Fitting a nanobody to a Desulfosarcina pyrophosphatase

A surface that mixes prolines and aromatic rings with charged side chains sets a binder a chemical problem: it must cover the greasy parts without cutting polar groups off from water or a bonding partner. The site here is such a surface, on the inorganic pyrophosphatase Ppa from Desulfosarcina, whose sequence below may be just one domain. All structures and binding effects are model predictions, and experiments might show otherwise.

Target sequence: MAVITTLQKADKFEIEKYKPPKDIRSLSKTHVPYSGSPQKHPLEPDQIILIPDPYNPKSPYLEFSKNDITHVEKLANVVNMAGETVTMARIWVKKGSLAIHCTPFQVTSL

Starting nanobody: EVQLVESGGGLVQAGGSLRLSCVASGIFSYFHMGAWYRQPPGNERDWVATILASFTFYADSVKGRFTVSRDNAKNTLYLQMNSLEPEDTATYYCWDFVFFIWGQGTLVTVSS

A model of the two together, with the target as the first chain:
């Protein structure tokens, strides 16, 4: 529950430092697009967090290395479930790179 | 313009199965990232399942009973619902992460 809310309050990833793709057909041969709200990683400065679903506080989220991202498209901002405006982007990630997906879960008793 | 149309809802007895479909119409849709939500009567909209590329994720309440899948050739996202319970009664919505749009919803009623 609190994990996504905390991540959405982290500093925003600086998408302005990237150019959007000009030739999506060619880029798609070597890259995979991912859409979501991009945030700076709270602990690892070379990593970013991508939150695909701004409406789900239990959403899985993704971690990528900045070095694997070559192009970024800005998408329309959305308003999340807390009423906050969040930046949305499509990032283009090199095929073959390693990334992490994280899923919050509730720790249960026996 | 892109539109999402859910279908496959209806009345089913507890223990039954339904398969919901969400078809994206228009020029461009990537169901490689999509989700299903549901809104029980009188309650808020709750997350059900997510597909991110080759990975699928489920709310604890549906894990093992529901399966999300896609058919890229048909531009369609599916939700296979098995072992339905009365608590699964809700309007089910698909959500497209590329265009950030909702469908109109499809009602599922599970009777005891």
């Amino acid at each position: 529950m609190a994990v996504i809310t905390t991540l959405q309050k982290a500093d925003k990833f600086e998408i302005e430092k990237y150019k959007p793709p000009k030739d999506i057909r060619s880029l798609s041969k070597t890259h995979v697009p991912y859409s979501g709200s991009p945030q700076k990683h709270p602990l690892e400065p070379d990593q970013i967090i991508l939150i695909p679903d701004p409406y789900n506080p239990k959403s899985p989220y993704l971690e990528f290395s900045k070095n694997d991202i070559t192009h970024v498209e800005k998408l329309a901002n959305v308003v999340n479930m807390a009423g906050e405006t969040v930046t949305m982007a499509r990032i283009w990630v090199k095929k073959g790179s390693l990334a992490i997906h994280c899923t919050p879960f509730q720790v249960t008793s026996l | 313009e892109v539109q999402l149309v859910e279908s496959g809802g209806g009345l089913v007895q507890a223990g039954g199965s339904l398969r919901l479909s969400c078809v994206a119409s228009g020029i461009f849709s990537y169901f490689h990232m999509g989700a299903w939500y549901r809104q029980p009567p009188g309650n808020e909209r709750d997350w059900v399942a997510t597909i991110l590329a080759s990975f699928t994720f489920y709310a604890d309440s549906v894990k093992g009973r529901f399966t999300v899948s896609r058919d890229n050739a048909k531009n369609t996202l599916y939700l296979q619902m098995n072992s339905l319970e009365p608590e699964d009664t809700a309007t089910y919505y698909c959500w497209d992460f590329v265009f950030f749009i909702w469908g109109q919803g499809t009602l599922v009623t599970v009777s005891s």

Numbering runs sequentially along each chain rather than following an antibody scheme. The nanobody's CDR1 lies along a target strand at Pro33 to Ser35, CDR2 covers target Pro60 and His101, and CDR3 and the framework meet the target loop from Pro52 to Asn56. Each mutant is built on the incumbent, the best design so far, and its mutations are kept only if it ranks better.

The first mutant combines Y30T, L52A, F55T and F100Y, and ranks worse. In the incumbent, Tyr30 rests on target Pro33, Leu52 on target Pro52, Pro60 and Leu62, Phe55 on target His101, and Phe100 on a greasy target patch of Leu75, Val78 and Met88. Shrinking three of these and adding a hydroxyl to the fourth plausibly weakens the fit, but the model cannot place the mutant reliably.

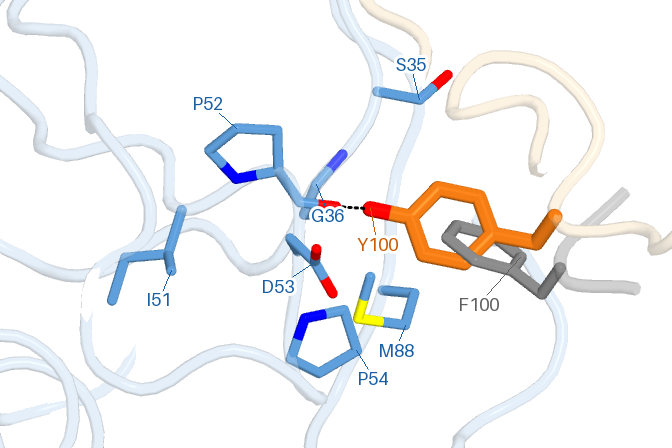
F100Y near target Ser35, Pro52 and Met88, with the old side chain gray, the new one orange and target residues blue. In every panel, a dashed line is a polar contact in that particular model; the discussion ignores those that don't recur across predictions.

With Y30D, M33E, F55S and F57P, predicted binding is weaker. The binder's Met33 lies against target Tyr34, Ser35 and Pro52, and its Phe57 against target Pro60, His101 and Thr103. Removing three rings and putting a charge at binder position 33 may cost too much nonpolar contact, though no dependable complex emerges to confirm it.

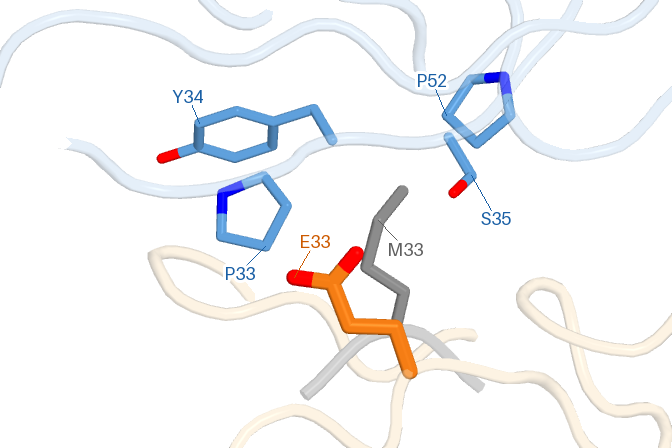
M33E, with the mutant laid onto the earlier design's pose, beside target Pro33, Tyr34, Ser35 and Pro52.

Y30R, L52I, F97Y and F100I together make the nanobody less likely to bind, by the model. Besides revisiting earlier positions, this set adds a hydroxyl to CDR3's Phe97, which sits against target Pro52 and Asp53. The placement is again uncertain, and no single mutation can be blamed.

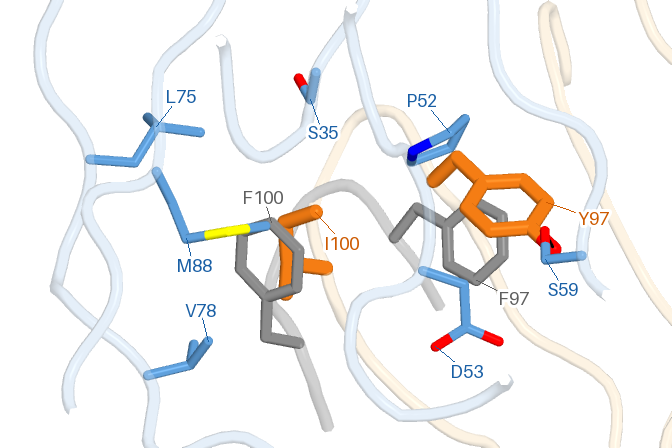
F100I and F97Y near target Pro52, Asp53, Leu75 and Met88.

The mutant carrying F28Y, V98T and F99Y is predicted to bind far more tightly and becomes the incumbent. In CDR1, Phe28 had no lasting partner, whereas Tyr28 reaches target Ile24. In CDR3, Val98 only grazed target Leu75 and Arg90, whereas Thr98 hydrogen-bonds to that arginine through its backbone, and Tyr99 now brushes it. The binder's Leu52 loses target Leu62. More polar side chains may suit these margins of the interface, but the credit belongs to the set.

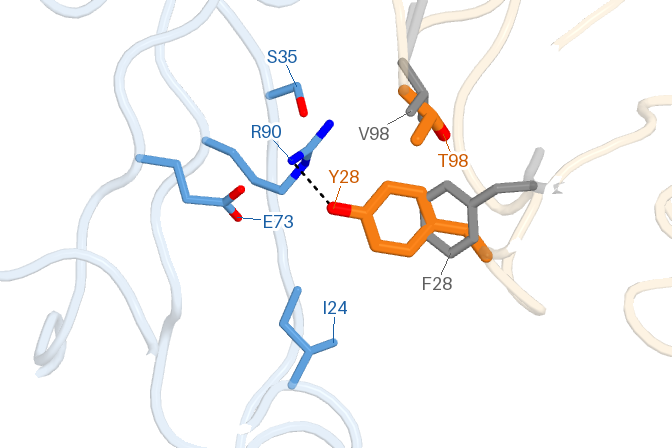
V98T and F28Y with target Ile24, Ser35 and Arg90.

Next come F55W, F97H and F100Q, which rank worse. Binder Trp55 keeps the contact with target His101. His97 stays against target Pro52 and Asp53 but lacks the bond Phe97's backbone makes to target Ser35 in the incumbent. Gln100 retains only Met88 of the greasy target patch, probably a poor setting for an amide. The binder's His32 also loses its hydrogen bond to the backbone of target Pro33.

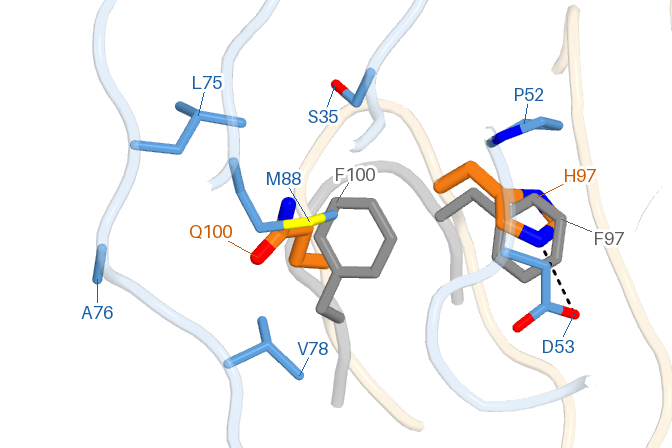
F100Q and F97H near target Pro52, Asp53, Val78 and Met88.

F97N alone makes predicted binding far stronger, and joins the incumbent. Asparagine gives up the ring's contact with target Pro52 and Asp53 and keeps the main-chain bond to target Ser35, while its side chain hydrogen-bonds to the backbone of target Ser35 and Pro52. The nanobody settles differently, with Thr98 now bonding to target Ser35 through its backbone, although some CDR1 and CDR2 contacts lapse. The likely lesson is that a small amide can satisfy backbone groups that a ring merely covers.

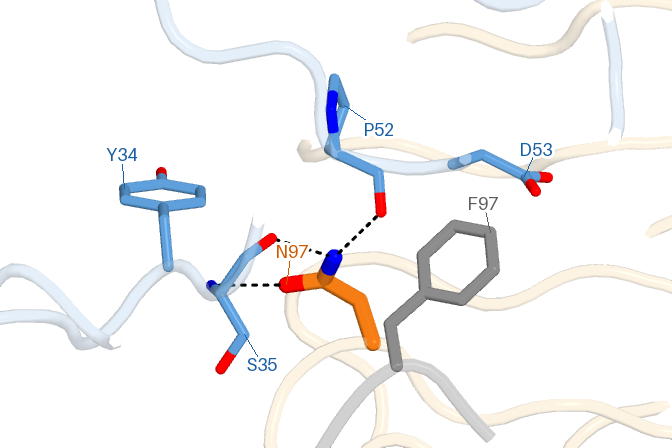
F97N among target Tyr34, Ser35, Pro52 and Asp53.

After T98K, the nanobody is predicted to bind far more weakly. Like threonine, lysine touches target Pro33 and bonds through its backbone to target Ser35 and Arg90; the only loss is between binder His32 and target Pro33. These contacts hardly explain so large a drop, but a long, positive side chain near Arg90 may bring repulsion or crowding.

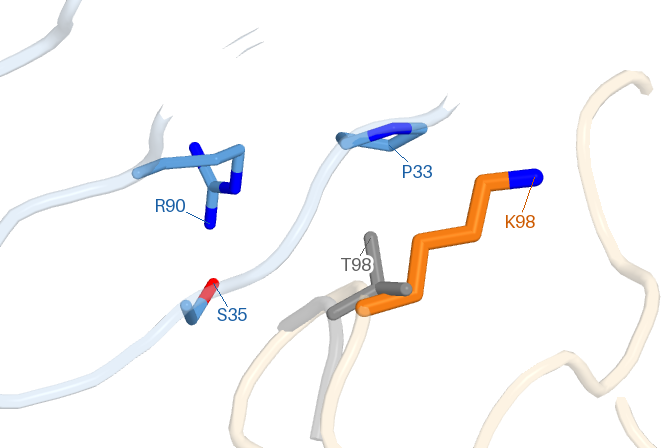
T98K beside target Pro33, Ser35 and Arg90.

Combining H32F, F55T and N97F ranks far worse. Binder His32 lay against target Val32 and Pro33, but Phe32 finds no stable partner, while Thr55 still meets target His101. Phe97 returns to target Pro52 and Asp53 without asparagine's side-chain bonds, and the nanobody repositions. Undoing F97N probably contributes, though the other mutations may too.

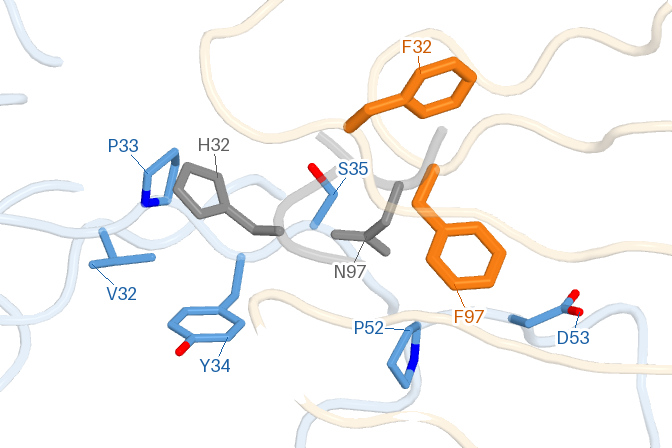
N97F and H32F with target Val32, Pro33, Ser35 and Pro52.

With I27Y, T98A, Y99F and F100I, the nanobody is more likely to bind, by the model, and this becomes the incumbent. Tyr27 in CDR1 lies against target Arg25, where isoleucine had no regular contact. Ala98 keeps threonine's backbone bonds, which need no side-chain hydroxyl, and Phe99 skims target Arg90 as tyrosine did. Ile100 touches less than phenylalanine but holds target Ser35 and Met88. Which change drives the gain is unresolved.

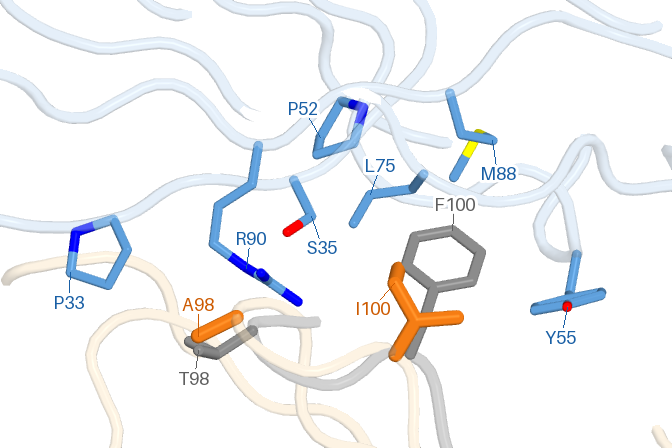
F100I and T98A near target Pro33, Ser35, Met88 and Arg90.

N97Q leaves predicted binding far weaker. Glutamine touches target Tyr34, Ser35 and Pro52 and still bonds to the backbone of Ser35, but the bond to Pro52 and its own main-chain bond to Ser35 disappear. The amide is unchanged, so the extra methylene apparently spoils the geometry.

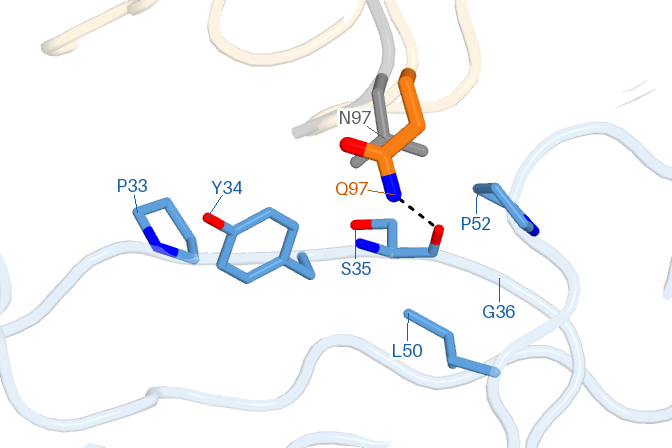
N97Q among target Tyr34, Ser35 and Pro52.

H32A ranks about the same, so the incumbent keeps its histidine. Alanine trades target Val32 and Pro33 for target Tyr34, while binder Phe99 gains contact with target Arg90 and binder Tyr27 leaves target Arg25. The histidine ring seems dispensable, or its loss is offset by these adjustments.

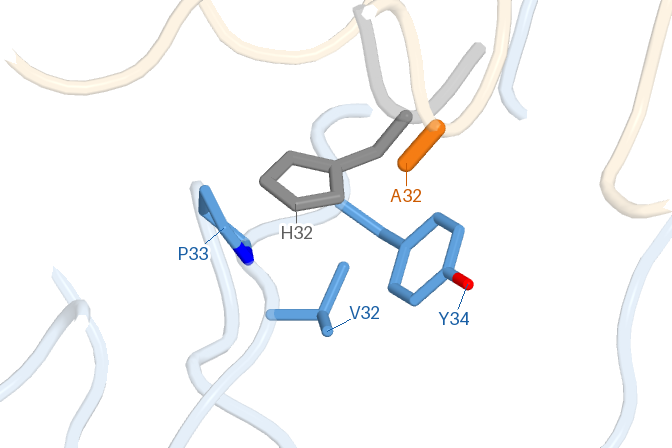
H32A beside target Val32, Pro33 and Tyr34.

The single mutation N97S makes binding far less likely, by the model. Serine still touches target Ser35 and Pro52 but forms none of asparagine's hydrogen bonds. New contacts from binder Met33 and Tyr37 to target Asp53 do not compensate. Being small and polar is evidently not enough; a hydroxyl probably cannot span the partners that the amide links.

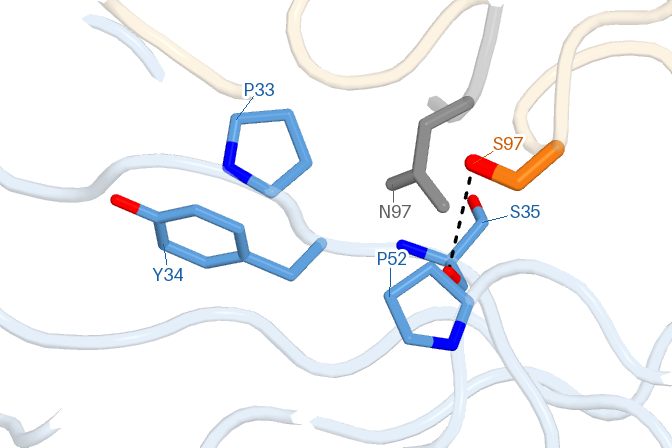
N97S with target Tyr34, Ser35 and Pro52.

A mutant with H32Y, A35S, L52K and I100F is predicted to bind far more weakly. It enlarges binder residues 32 and 100, adds a hydroxyl to binder Ala35 near target Asp53, and puts a charge where Leu52 meets target Leu62 and His101. Burying lysine could be costly, but the modelled arrangement is too uncertain to say.

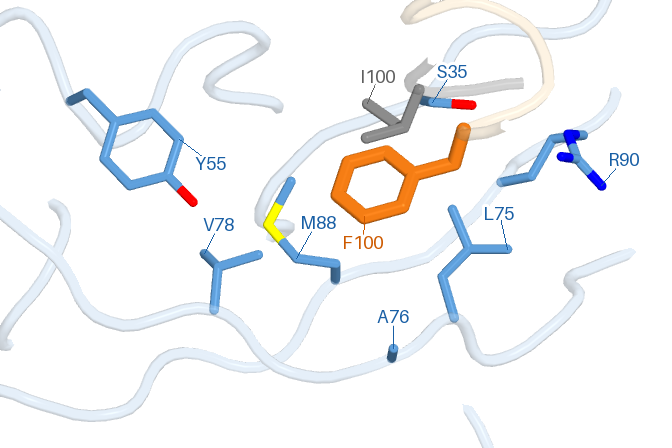
I100F near target Ser35, Leu75, Val78 and Met88.

L52K, W95H, N97S and A98T, taken together, rank far worse. The binder loses the Asn97 amide and the broad Trp95 ring that rests on target Asp53 and Tyr55. No trustworthy complex results, so the new contacts are unknown, but N97S was already damaging alone.

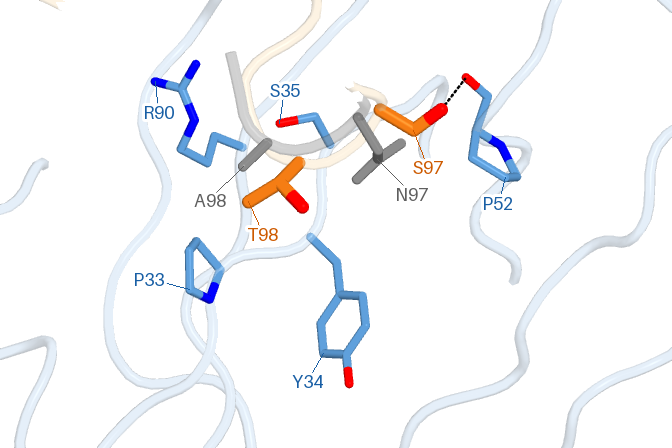
N97S and A98T with target Pro33, Ser35, Pro52 and Arg90.

Predicted binding is far weaker with Y27I, F55K and N97A. Binder Ile27 lets go of target Arg25, while Lys55 remains against target His101. Ala97 merely touches target Pro52, and as the nanobody moves, Ala98 loses its backbone bond to target Ser35. This fits the idea that Asn97 helps hold its neighbour in place, though it is not tested alone here.

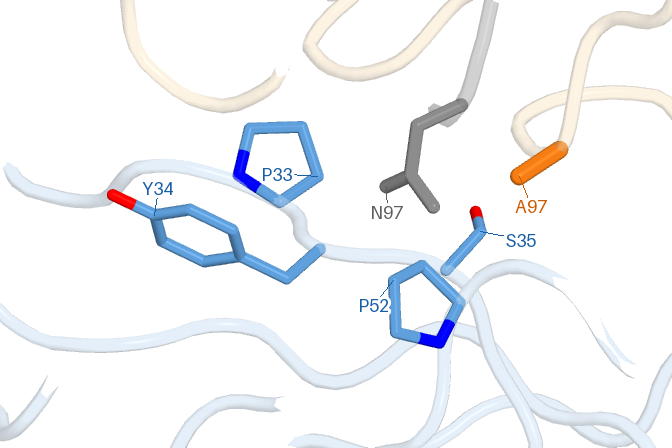
N97A beside target Tyr34, Ser35 and Pro52.

The set F57I, N97S, A98S and I100T is far less likely to bind, by the model. In an altered docking position, binder Ile57 meets target Thr103 instead of Pro60 and His101, and Thr100 lies on the greasy target patch. Both new serines hydrogen-bond to target Ser35, yet the binder's main-chain bonds to it and the bond to target Pro52 are gone. Substitute bonds apparently do not make up for the original network.

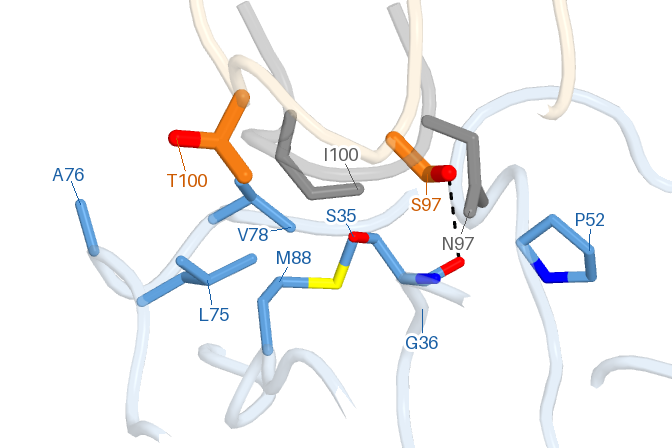
N97S and I100T, with the old binder laid onto the new pose, near target Ser35, Pro52, Leu75 and Met88.

Y30R, F57V and N97D together rank far worse. Binder Tyr30 no longer has a consistent partner in the incumbent, but valine removes the Phe57 ring from target Pro60 and His101. Aspartate has asparagine's shape, lacks its hydrogen-bond donor and brings a negative charge near target Asp53. That is a plausible penalty, but the model offers no reliable placement to check.

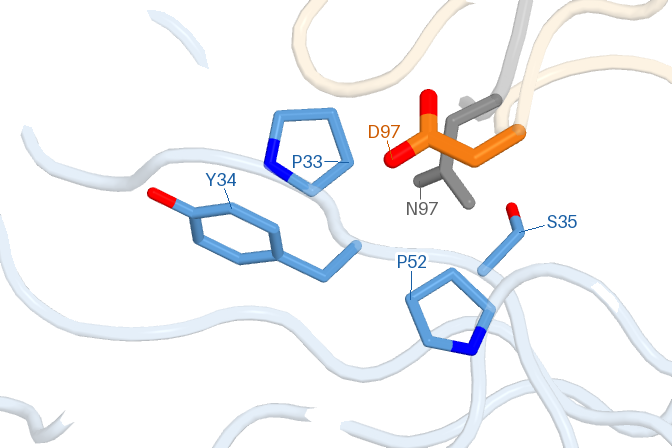
N97D with target Pro33, Tyr34, Ser35 and Pro52.

The best design overall is the incumbent produced by I27Y, T98A, Y99F and F100I. It differs from the start by I27Y, F28Y, F97N, V98A and F100I, has a confidently modelled interface, and is predicted to bind far more tightly.

Final nanobody: EVQLVESGGGLVQAGGSLRLSCVASGYYSYFHMGAWYRQPPGNERDWVATILASFTFYADSVKGRFTVSRDNAKNTLYLQMNSLEPEDTATYYCWDNAFIIWGQGTLVTVSS

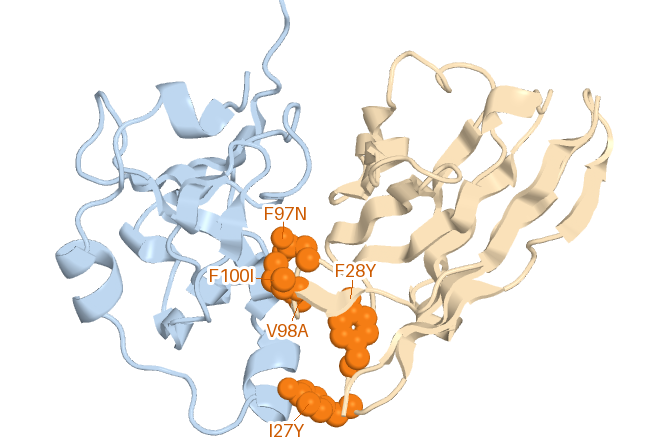
The whole final complex, with the target pale blue, the binder pale orange and side chains that differ from the start as orange spheres.

Against this target, the predictions most clearly favor asparagine at binder position 97, where an amide of the right length bonds to the backbone of target Ser35 and Pro52. Phenylalanine, glutamine and serine each fare far worse in direct comparisons. Binder position 98 bonds through its main chain to target Ser35 and Arg90, and accommodates small, neutral alanine or threonine. Position 32 tolerates histidine or alanine.

Around this polar centre, the favored design keeps aromatic and nonpolar side chains: Tyr27 on target Arg25, Met33 on target Pro52, Leu52, Phe55 and Phe57 around target His101, Trp95 and Trp102 on target Tyr55, and Ile100 on target Met88. Its framework adds Trp47 against target Asn56, a hydrogen bond from Tyr37 to target Asp53, and a salt bridge from Asp60 to target Lys58. These roles are less certain, since none is tested by a single mutation. The predictions argue for avoiding replacements of Asn97, lysine at binder position 98, and stripping several nonpolar contacts at once.